# A nanobody against a glutaredoxin-like domain from Corynebacterium mycetoides

The starting design was a 113-residue nanobody (VHH) set against a glutaredoxin-like domain from Corynebacterium mycetoides. All structures and binding outcomes here were computed, and none was measured.

Target sequence: MKNVALMVRSTCGSCDRVARQIQPVVSAAGASLELVDVDRDPEMAAEYGDRVPVVVIDGEEFACWEVDNDDLAAELAD

Starting nanobody: DVQLVESGGGLVQPGGSLRLSCAASESIFRNNPMAWYRQGPGEQRELVAVITARGRTSYADSVKGRFTISRDNAKNMVYLLMSNLRPEDTAVYYCNRSKNNPWGQGTQVTVSS

Here is the predicted structure of the unmutated complex.
Amino acid sequence: MKNVALMVRSTCGSCDRVARQIQPVVSAAGASLELVDVDRDPEMAAEYGDRVPVVVIDGEEFACWEVDNDDLAAELAD
Amino acid sequence: DVQLVESGGGLVQPGGSLRLSCAASESIFRNNPMAWYRQGPGEQRELVAVITARGRTSYADSVKGRFTISRDNAKNMVYLLMSNLRPEDTAVYYCNRSKNNPWGQGTQVTVSS
């Protein structure tokens, strides 16, 4: 089972939209989805904060700002 | 130990093109996303483009369609091809993995007639 983390922050206007967009793809792939507030940790805020929302799959950054659901589905099937 | 070296900046007329280069140490570059940032006069540093280790690219709206980020994994190099440059693109350009890593000196891009 792959683990998908979506890095987000409360000031991010598109983060909820992207979370809703990818949820069906992640669920259909049998993967988990976790939303991670980068502002809980200064190092995460510095790592990801300028490019939230960030899709991270098993610790590897996959995409930021926008994500294509077909690309995500293909990555999770791998 | 110098971890990031940006080059290729210069003075260019509006509408012109430049190609920036970034030489990165293997420890910063290997298997990591790489990004270009810029900082204009009196402004905060802003992210303009990101490329993942597998080559997926993302761009800020202000540069989308005009800038192209690329990488050469064999050489640990990141590039930024800038086209149709505007005065608003004037800035010091920096490459980095993330803000958690020390910055290089940057390379100055000036767009002026």

Numbering is sequential along each chain and follows no antibody scheme. The nanobody's CDR3 lay against the target's helical E43, A46 and E47 and the loop residue D50. CDR2 covered the target's strand residues F62 and C64, with binder R54 forming salt bridges to target E60 and E75, and binder R56 to target D71. From CDR1, P33 rested on target E61, while framework L47 packed against the target's D50, R51 and W65.

Each variant was compared with the parent sequence, the best design up to that point.

## 1. Positions 52 and 99

T was changed to V at position 52 in CDR2, and K to R at position 99 in CDR3. T52 had only grazed target E61 and F62, while K99 had packed against target A46 and D50 and formed a salt bridge with D50.

The pair was predicted to enhance affinity and became the parent sequence. V52 settled against target E61, and R99 kept the lysine's contacts while adding a backbone-to-backbone hydrogen bond with target A46. Binder Y37 gained a hydrogen bond to target D50, though binder R54 lost its bridge to target E60. Closer packing or a better-anchored CDR3 could each have helped.

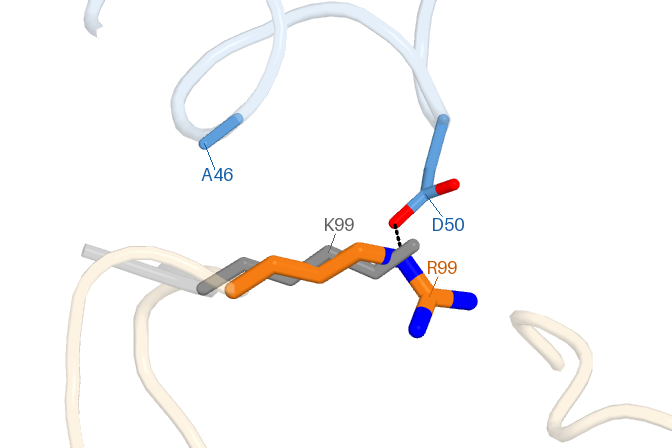
K to R at binder position 99 beside target A46 and D50, with the old side chain gray, the new one orange and target residues blue. The close-ups each come from a single predicted structure, whose polar contacts are dashed; a bond that most other predictions lack is treated as absent in the text.

## 2. Positions 97 and 98

In CDR3, R became I at position 97 and S became R at position 98. Both original residues had engaged target E47, R97 by a salt bridge and S98 by a hydrogen bond and packing.

These replacements sharply reduced predicted affinity and were discarded. I97 merely brushed target R51, R98 hardly reached target A46 and E47, and binder N100 lost its hydrogen bonds to target E43 and E47. Shifting the arginine along by one residue apparently loosened the loop's hold on the helix.

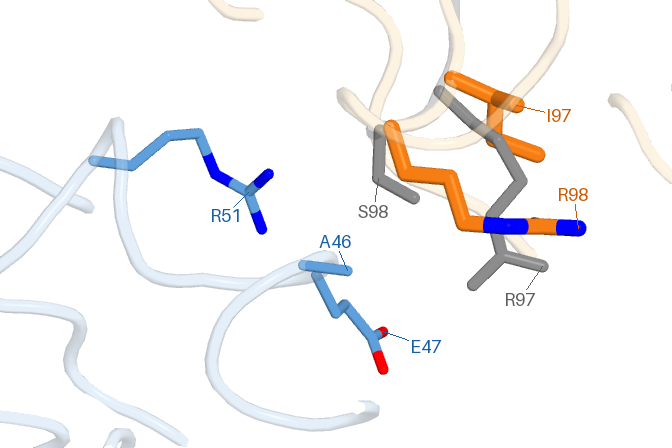
R to I at position 97 and S to R at position 98, with target A46, E47 and R51.

## 3. Positions 56 and 97

Here R went to H at position 56 in CDR2, and R to K at position 97. R56 had packed against target F62 and D71 and formed a salt bridge with D71, while R97 had paired with target E47.

Carrying both, the binder was greatly impaired in modelled binding, so the parent stood. H56 retained only F62, and K97 just skimmed target R51. Binder Y37 and R99 also let go of target D50 and A46, respectively. Histidine, shorter and mostly uncharged, was probably a poor partner for the aspartate, though the lysine may share the blame.

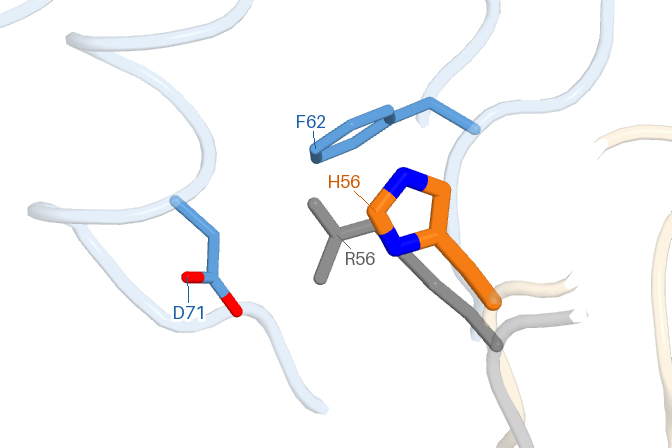
R to H at position 56, with target F62 and D71.

## 4. Positions 33 and 56

This variant combined P to Y at position 33 with R to K at position 56. P33 had rested on target E61, and R56 on target F62 and D71.

Predicted target engagement fell far below the parent's, and the variant was dropped. It could not be placed reliably on the target, so no contacts explain the result. Exchanging a compact, rigid proline for a large ring may have disturbed the fit, but that is conjecture.

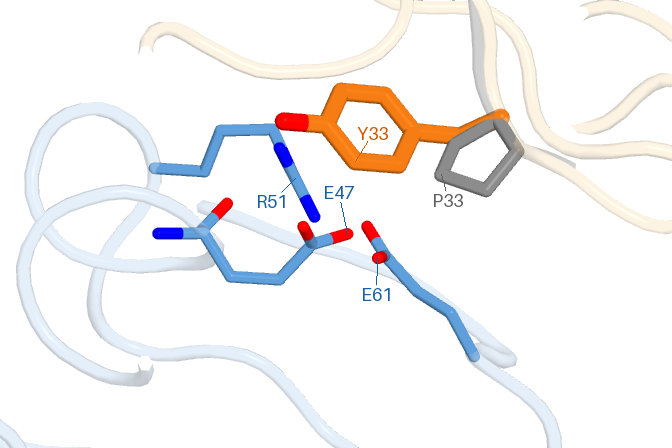
P to Y at position 33, laid onto the parent's pose, with target E47, R51 and E61.

## 5. Positions 59 and 100

Y was changed to R at position 59 in CDR2, and N to F at position 100 in CDR3. Y59 had grazed target W65. N100 had packed against target A46 and hydrogen-bonded to target E47 and the E43 backbone.

The pair was strongly affinity-reducing in the prediction and was not kept. R59 remained peripheral, and F100 kept only the A46 packing. Binder Y37, S98 and R99 lost hydrogen bonds too. A phenyl ring cannot reproduce an amide's hydrogen bonding, which may have unsettled CDR3.

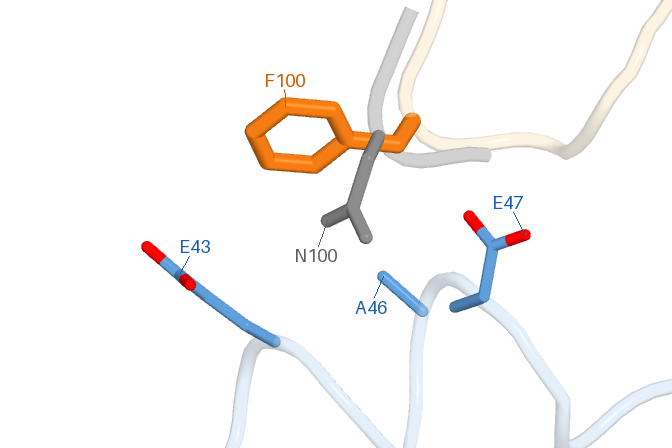
N to F at position 100, with target E43, A46 and E47.

## 6. Positions 50 and 58

Within CDR2, V became W at position 50 and S became F at position 58. V50 had packed against target R51 and C64. S58 had hydrogen-bonded to the target's C64 backbone and lain against W65.

The replacements greatly reduced computed affinity and were set aside. No dependable pose emerged, leaving no contacts to interpret. Crowding from aromatic rings where small residues had sat is a plausible cause.

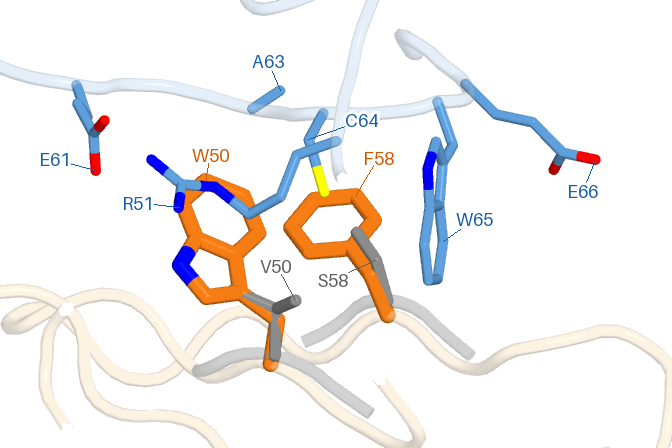
V to W at position 50 and S to F at position 58, with target R51, E61 and A63 through E66.

## 7. Positions 52 and 58

V went back to T at position 52, alongside S to Q at position 58. V52 had packed against target E61, and S58 had touched target C64 and W65.

With these, the binder was impaired in predicted binding, and the parent remained. Q58 hydrogen-bonded to the target backbone at C64 and E66 and packed against C64 and W65, and binder R54 regained target E60. T52, however, drew back to a glancing contact. Either the lost valine packing or the cost of ordering a longer glutamine may have outweighed the added bonds.

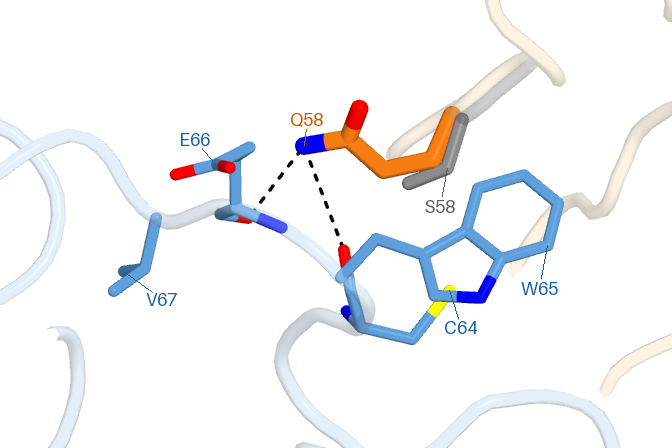
S to Q at position 58, with target C64, W65, E66 and V67.

## 8. Position 98

The only replacement was S to D at position 98, where the serine had hydrogen-bonded to target E47 and packed against it.

Modelled target engagement improved, and this became the parent sequence. D98 still packed against E47, now placing like charges close together. Binder Y37 lost its bond to target D50, and binder N100 lost target A46 and E47. These contacts do not explain the gain.

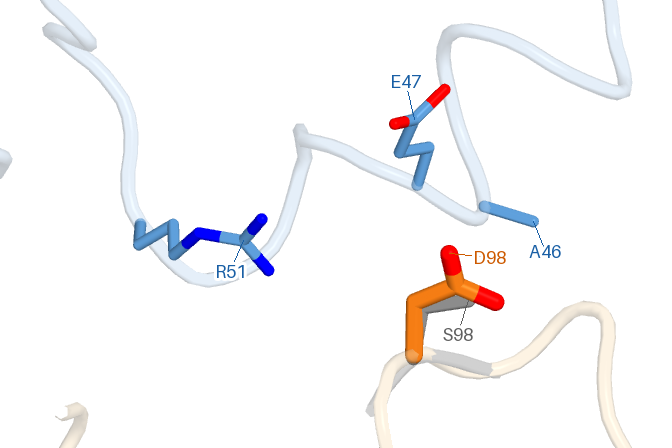
S to D at position 98, with target A46, E47 and R51.

## 9. Position 50

V was changed to T at position 50, where the valine had sat against target R51 and C64.

This was an affinity-reducing change in the prediction and was not carried forward. T50 touched the same residues, while binder R97 lost its salt bridge to target E47. Threonine is nearly valine's shape, so the likely cost was a hydroxyl in a spot better suited to a methyl group.

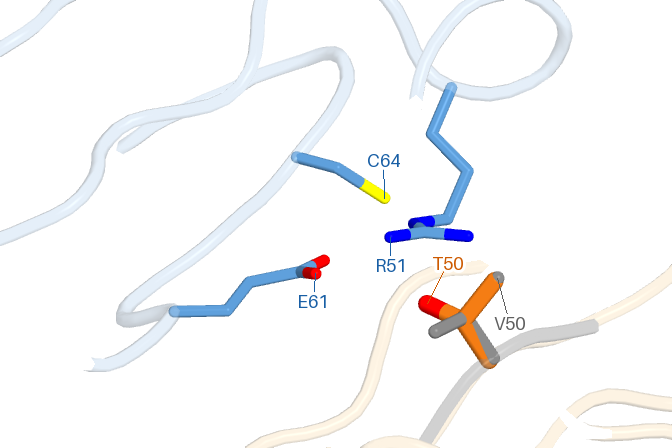
V to T at position 50, with target R51, E61 and C64.

## 10. Positions 52 and 58

This variant paired V to H at position 52 with S to Y at position 58. V52 had leaned on target E61, and S58 on target C64 and W65.

The replacements markedly reduced predicted affinity and were discarded. H52 hydrogen-bonded to target E61 and packed along E61 to A63, Y58 lay along target A63 to W65, and both bonded to the target's F62 backbone. Yet the bond to the C64 backbone disappeared, binder P33 left target E61, and binder R97 left target E47. The larger rings may have made their contacts by displacing the rest of the interface.

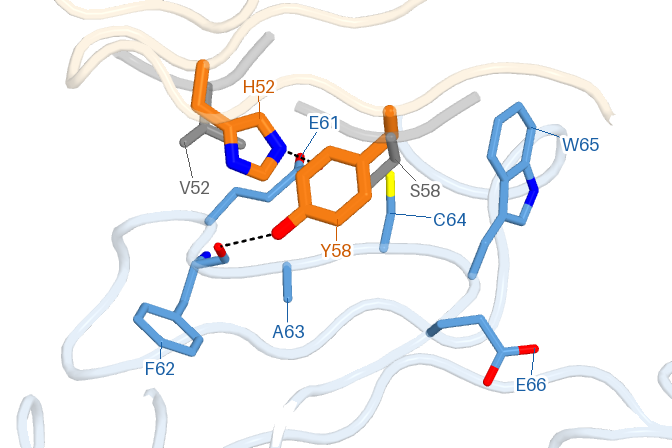
V to H at position 52 and S to Y at position 58, with target E61 through E66.

## 11. Positions 50 and 56

V became I at position 50 and R became K at position 56. V50 had contacted target R51 and C64, and R56 target F62 and D71.

Carrying the pair, the binder was severely impaired in computed binding, so the parent stayed. I50 lost C64, and K56 kept the D71 salt bridge without the packing. Binder R97 again lost target E47. Arginine's flat guanidinium probably offered a packing surface that lysine lacked, although the isoleucine may also have fitted poorly.

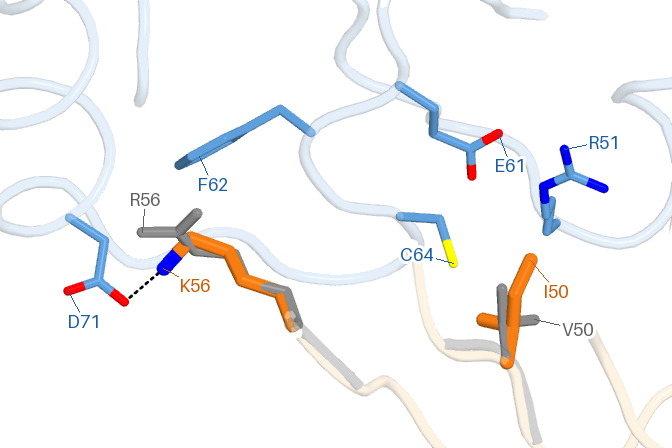
V to I at position 50 and R to K at position 56, with target R51, E61, F62, C64 and D71.

## 12. Positions 50 and 53

In CDR2, V went to Y at position 50 and A to F at position 53. V50 had packed against target R51 and C64, while A53 had scarcely reached target E60.

Predicted engagement was much reduced, and neither replacement was kept. Y50 preserved the packing and added a hydrogen bond to target E61, F53 found no stable partner, and binder R97 lost target E47. The contacts say little about so large a drop, though excess bulk at position 50 is a candidate.

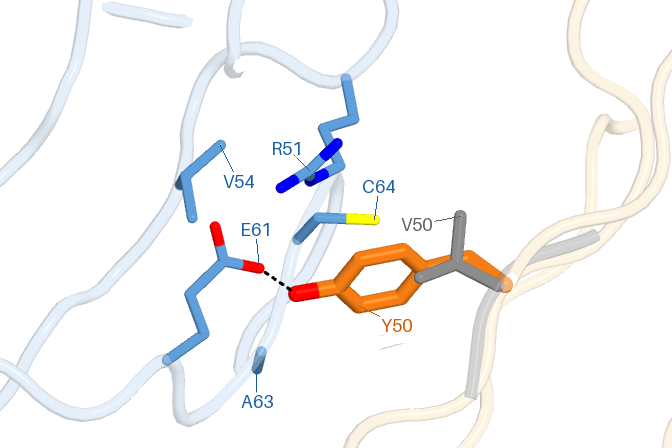
V to Y at position 50, with target R51, V54, E61, A63 and C64.

## 13. Positions 59 and 98

Y was changed to G at position 59, and D to E at position 98. Y59 had brushed target W65, and D98 had packed against target E47.

The pair was predicted to be strongly affinity-reducing and was dropped. G59 stayed marginal, and E98 made only glancing contact with target A46 and E47. Binder S58 and N100 gained some packing, but binder R99 lost target A46 and N100 lost its bond to the target's E43 backbone. The longer acid may have shifted CDR3, or glycine may have loosened CDR2.

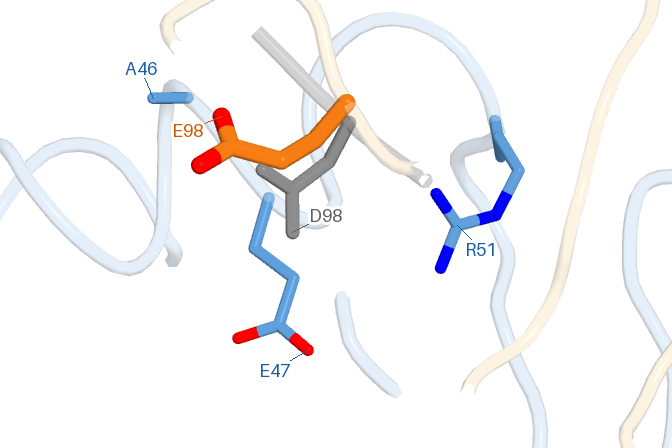
D to E at position 98, with target A46, E47 and R51.

## 14. Positions 58 and 59

S became D at position 58 and Y became V at position 59. S58 had bonded to the target's C64 backbone, and both residues had touched target W65, Y59 only lightly.

These replacements greatly reduced modelled affinity, leaving the parent in place. D58 kept W65 but lost the hydrogen bond, and V59 remained peripheral. Binder V52 gained target F62, while binder A60 and R97 lost target W65 and E47, respectively. A carboxylate cannot donate a hydrogen bond as serine does, which may account for part of the loss.

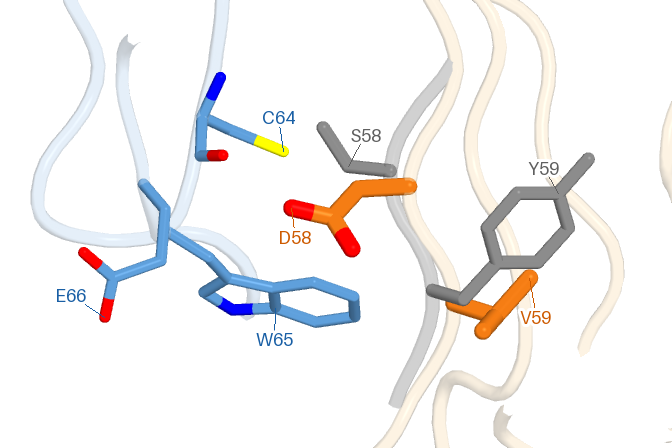
S to D at position 58 and Y to V at position 59, with target C64, W65 and E66.

## 15. Positions 53 and 101

A went to R at position 53, and N to A at position 101 in CDR3. A53 had just grazed target E60, and N101 had made no lasting contact.

With both, the binder was improved in predicted binding and became the parent sequence. R53 formed a salt bridge with target E60, while A101 stayed clear of the target. The new charge pair is the likelier cause, though it was not tested alone. Binder R97 lost its bridge to target E47 here too, so that loss was compatible with an improvement.

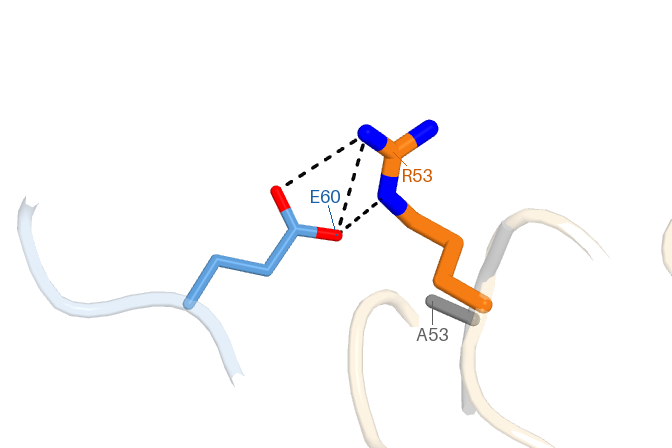
A to R at position 53, with target E60.

## 16. Position 54

R was changed to N at position 54 in CDR2, where the arginine had formed a salt bridge with target E75.

Computed target engagement was reduced, and the parent was retained. N54 made no persistent contact, presumably lacking both the reach and the charge to engage the helix.

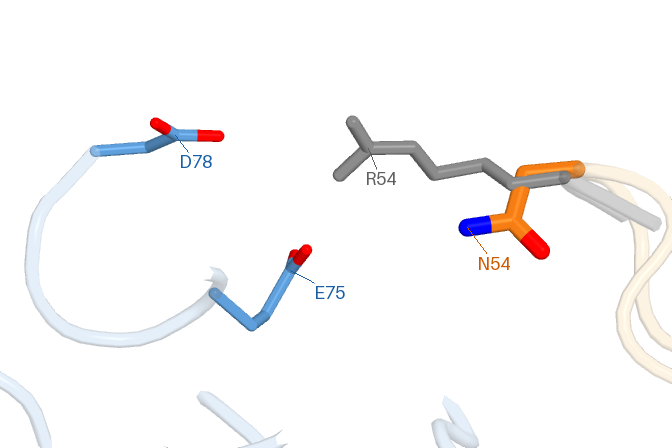
R to N at position 54, with target E75 and D78.

## The resulting design and what the target favors

The best design was variant 15. It carried T to V at position 52, A to R at 53, S to D at 98, K to R at 99 and N to A at 101. Its predicted binding was far better than the starting design's, and its interface was modelled with confidence.

Final nanobody: DVQLVESGGGLVQPGGSLRLSCAASESIFRNNPMAWYRQGPGEQRELVAVIVRRGRTSYADSVKGRFTISRDNAKNMVYLLMSNLRPEDTAVYYCNRDRNAPWGQGTQVTVSS

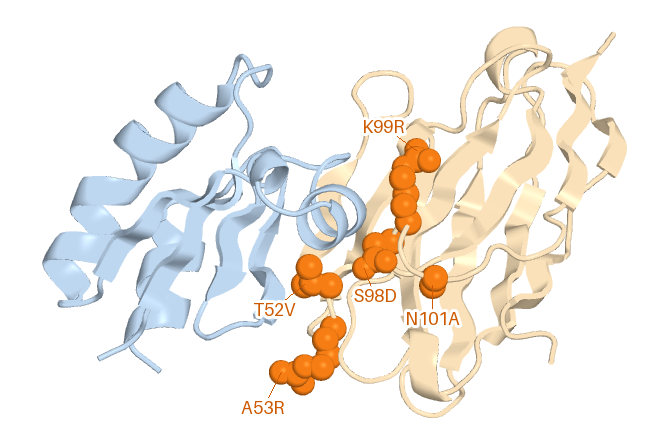
The final complex, with the target pale blue, the binder pale orange and side chains that differ from the start as orange spheres.

The predictions favor long, positive side chains facing this target's acidic residues: binder arginines at 53, 54, 56 and 99, paired with target E60, E75, D71 and D50, respectively. Only position 54 among these was tested alone. Between them, the favored surface is compact, with binder P33 and V52 on target E61, V50 on target R51 and C64, and S58 bonding to the target's C64 backbone. Framework L47, never varied, covers the target's D50, R51 and W65.

In CDR3, the predictions favor keeping R97, which ended with a backbone hydrogen bond to target R51, and N100, bonded to the target's E43 backbone. Position 98 did best with a short aspartate, despite the neighboring target E47.

They argue against a polar threonine at binder position 50 and, on the evidence of paired replacements, against aromatic bulk at 33, 50, 52, 58 and 100, lysine or histidine at 56, and replacing Y59. Extra contacts around the target's strand did not by themselves bring better predicted binding.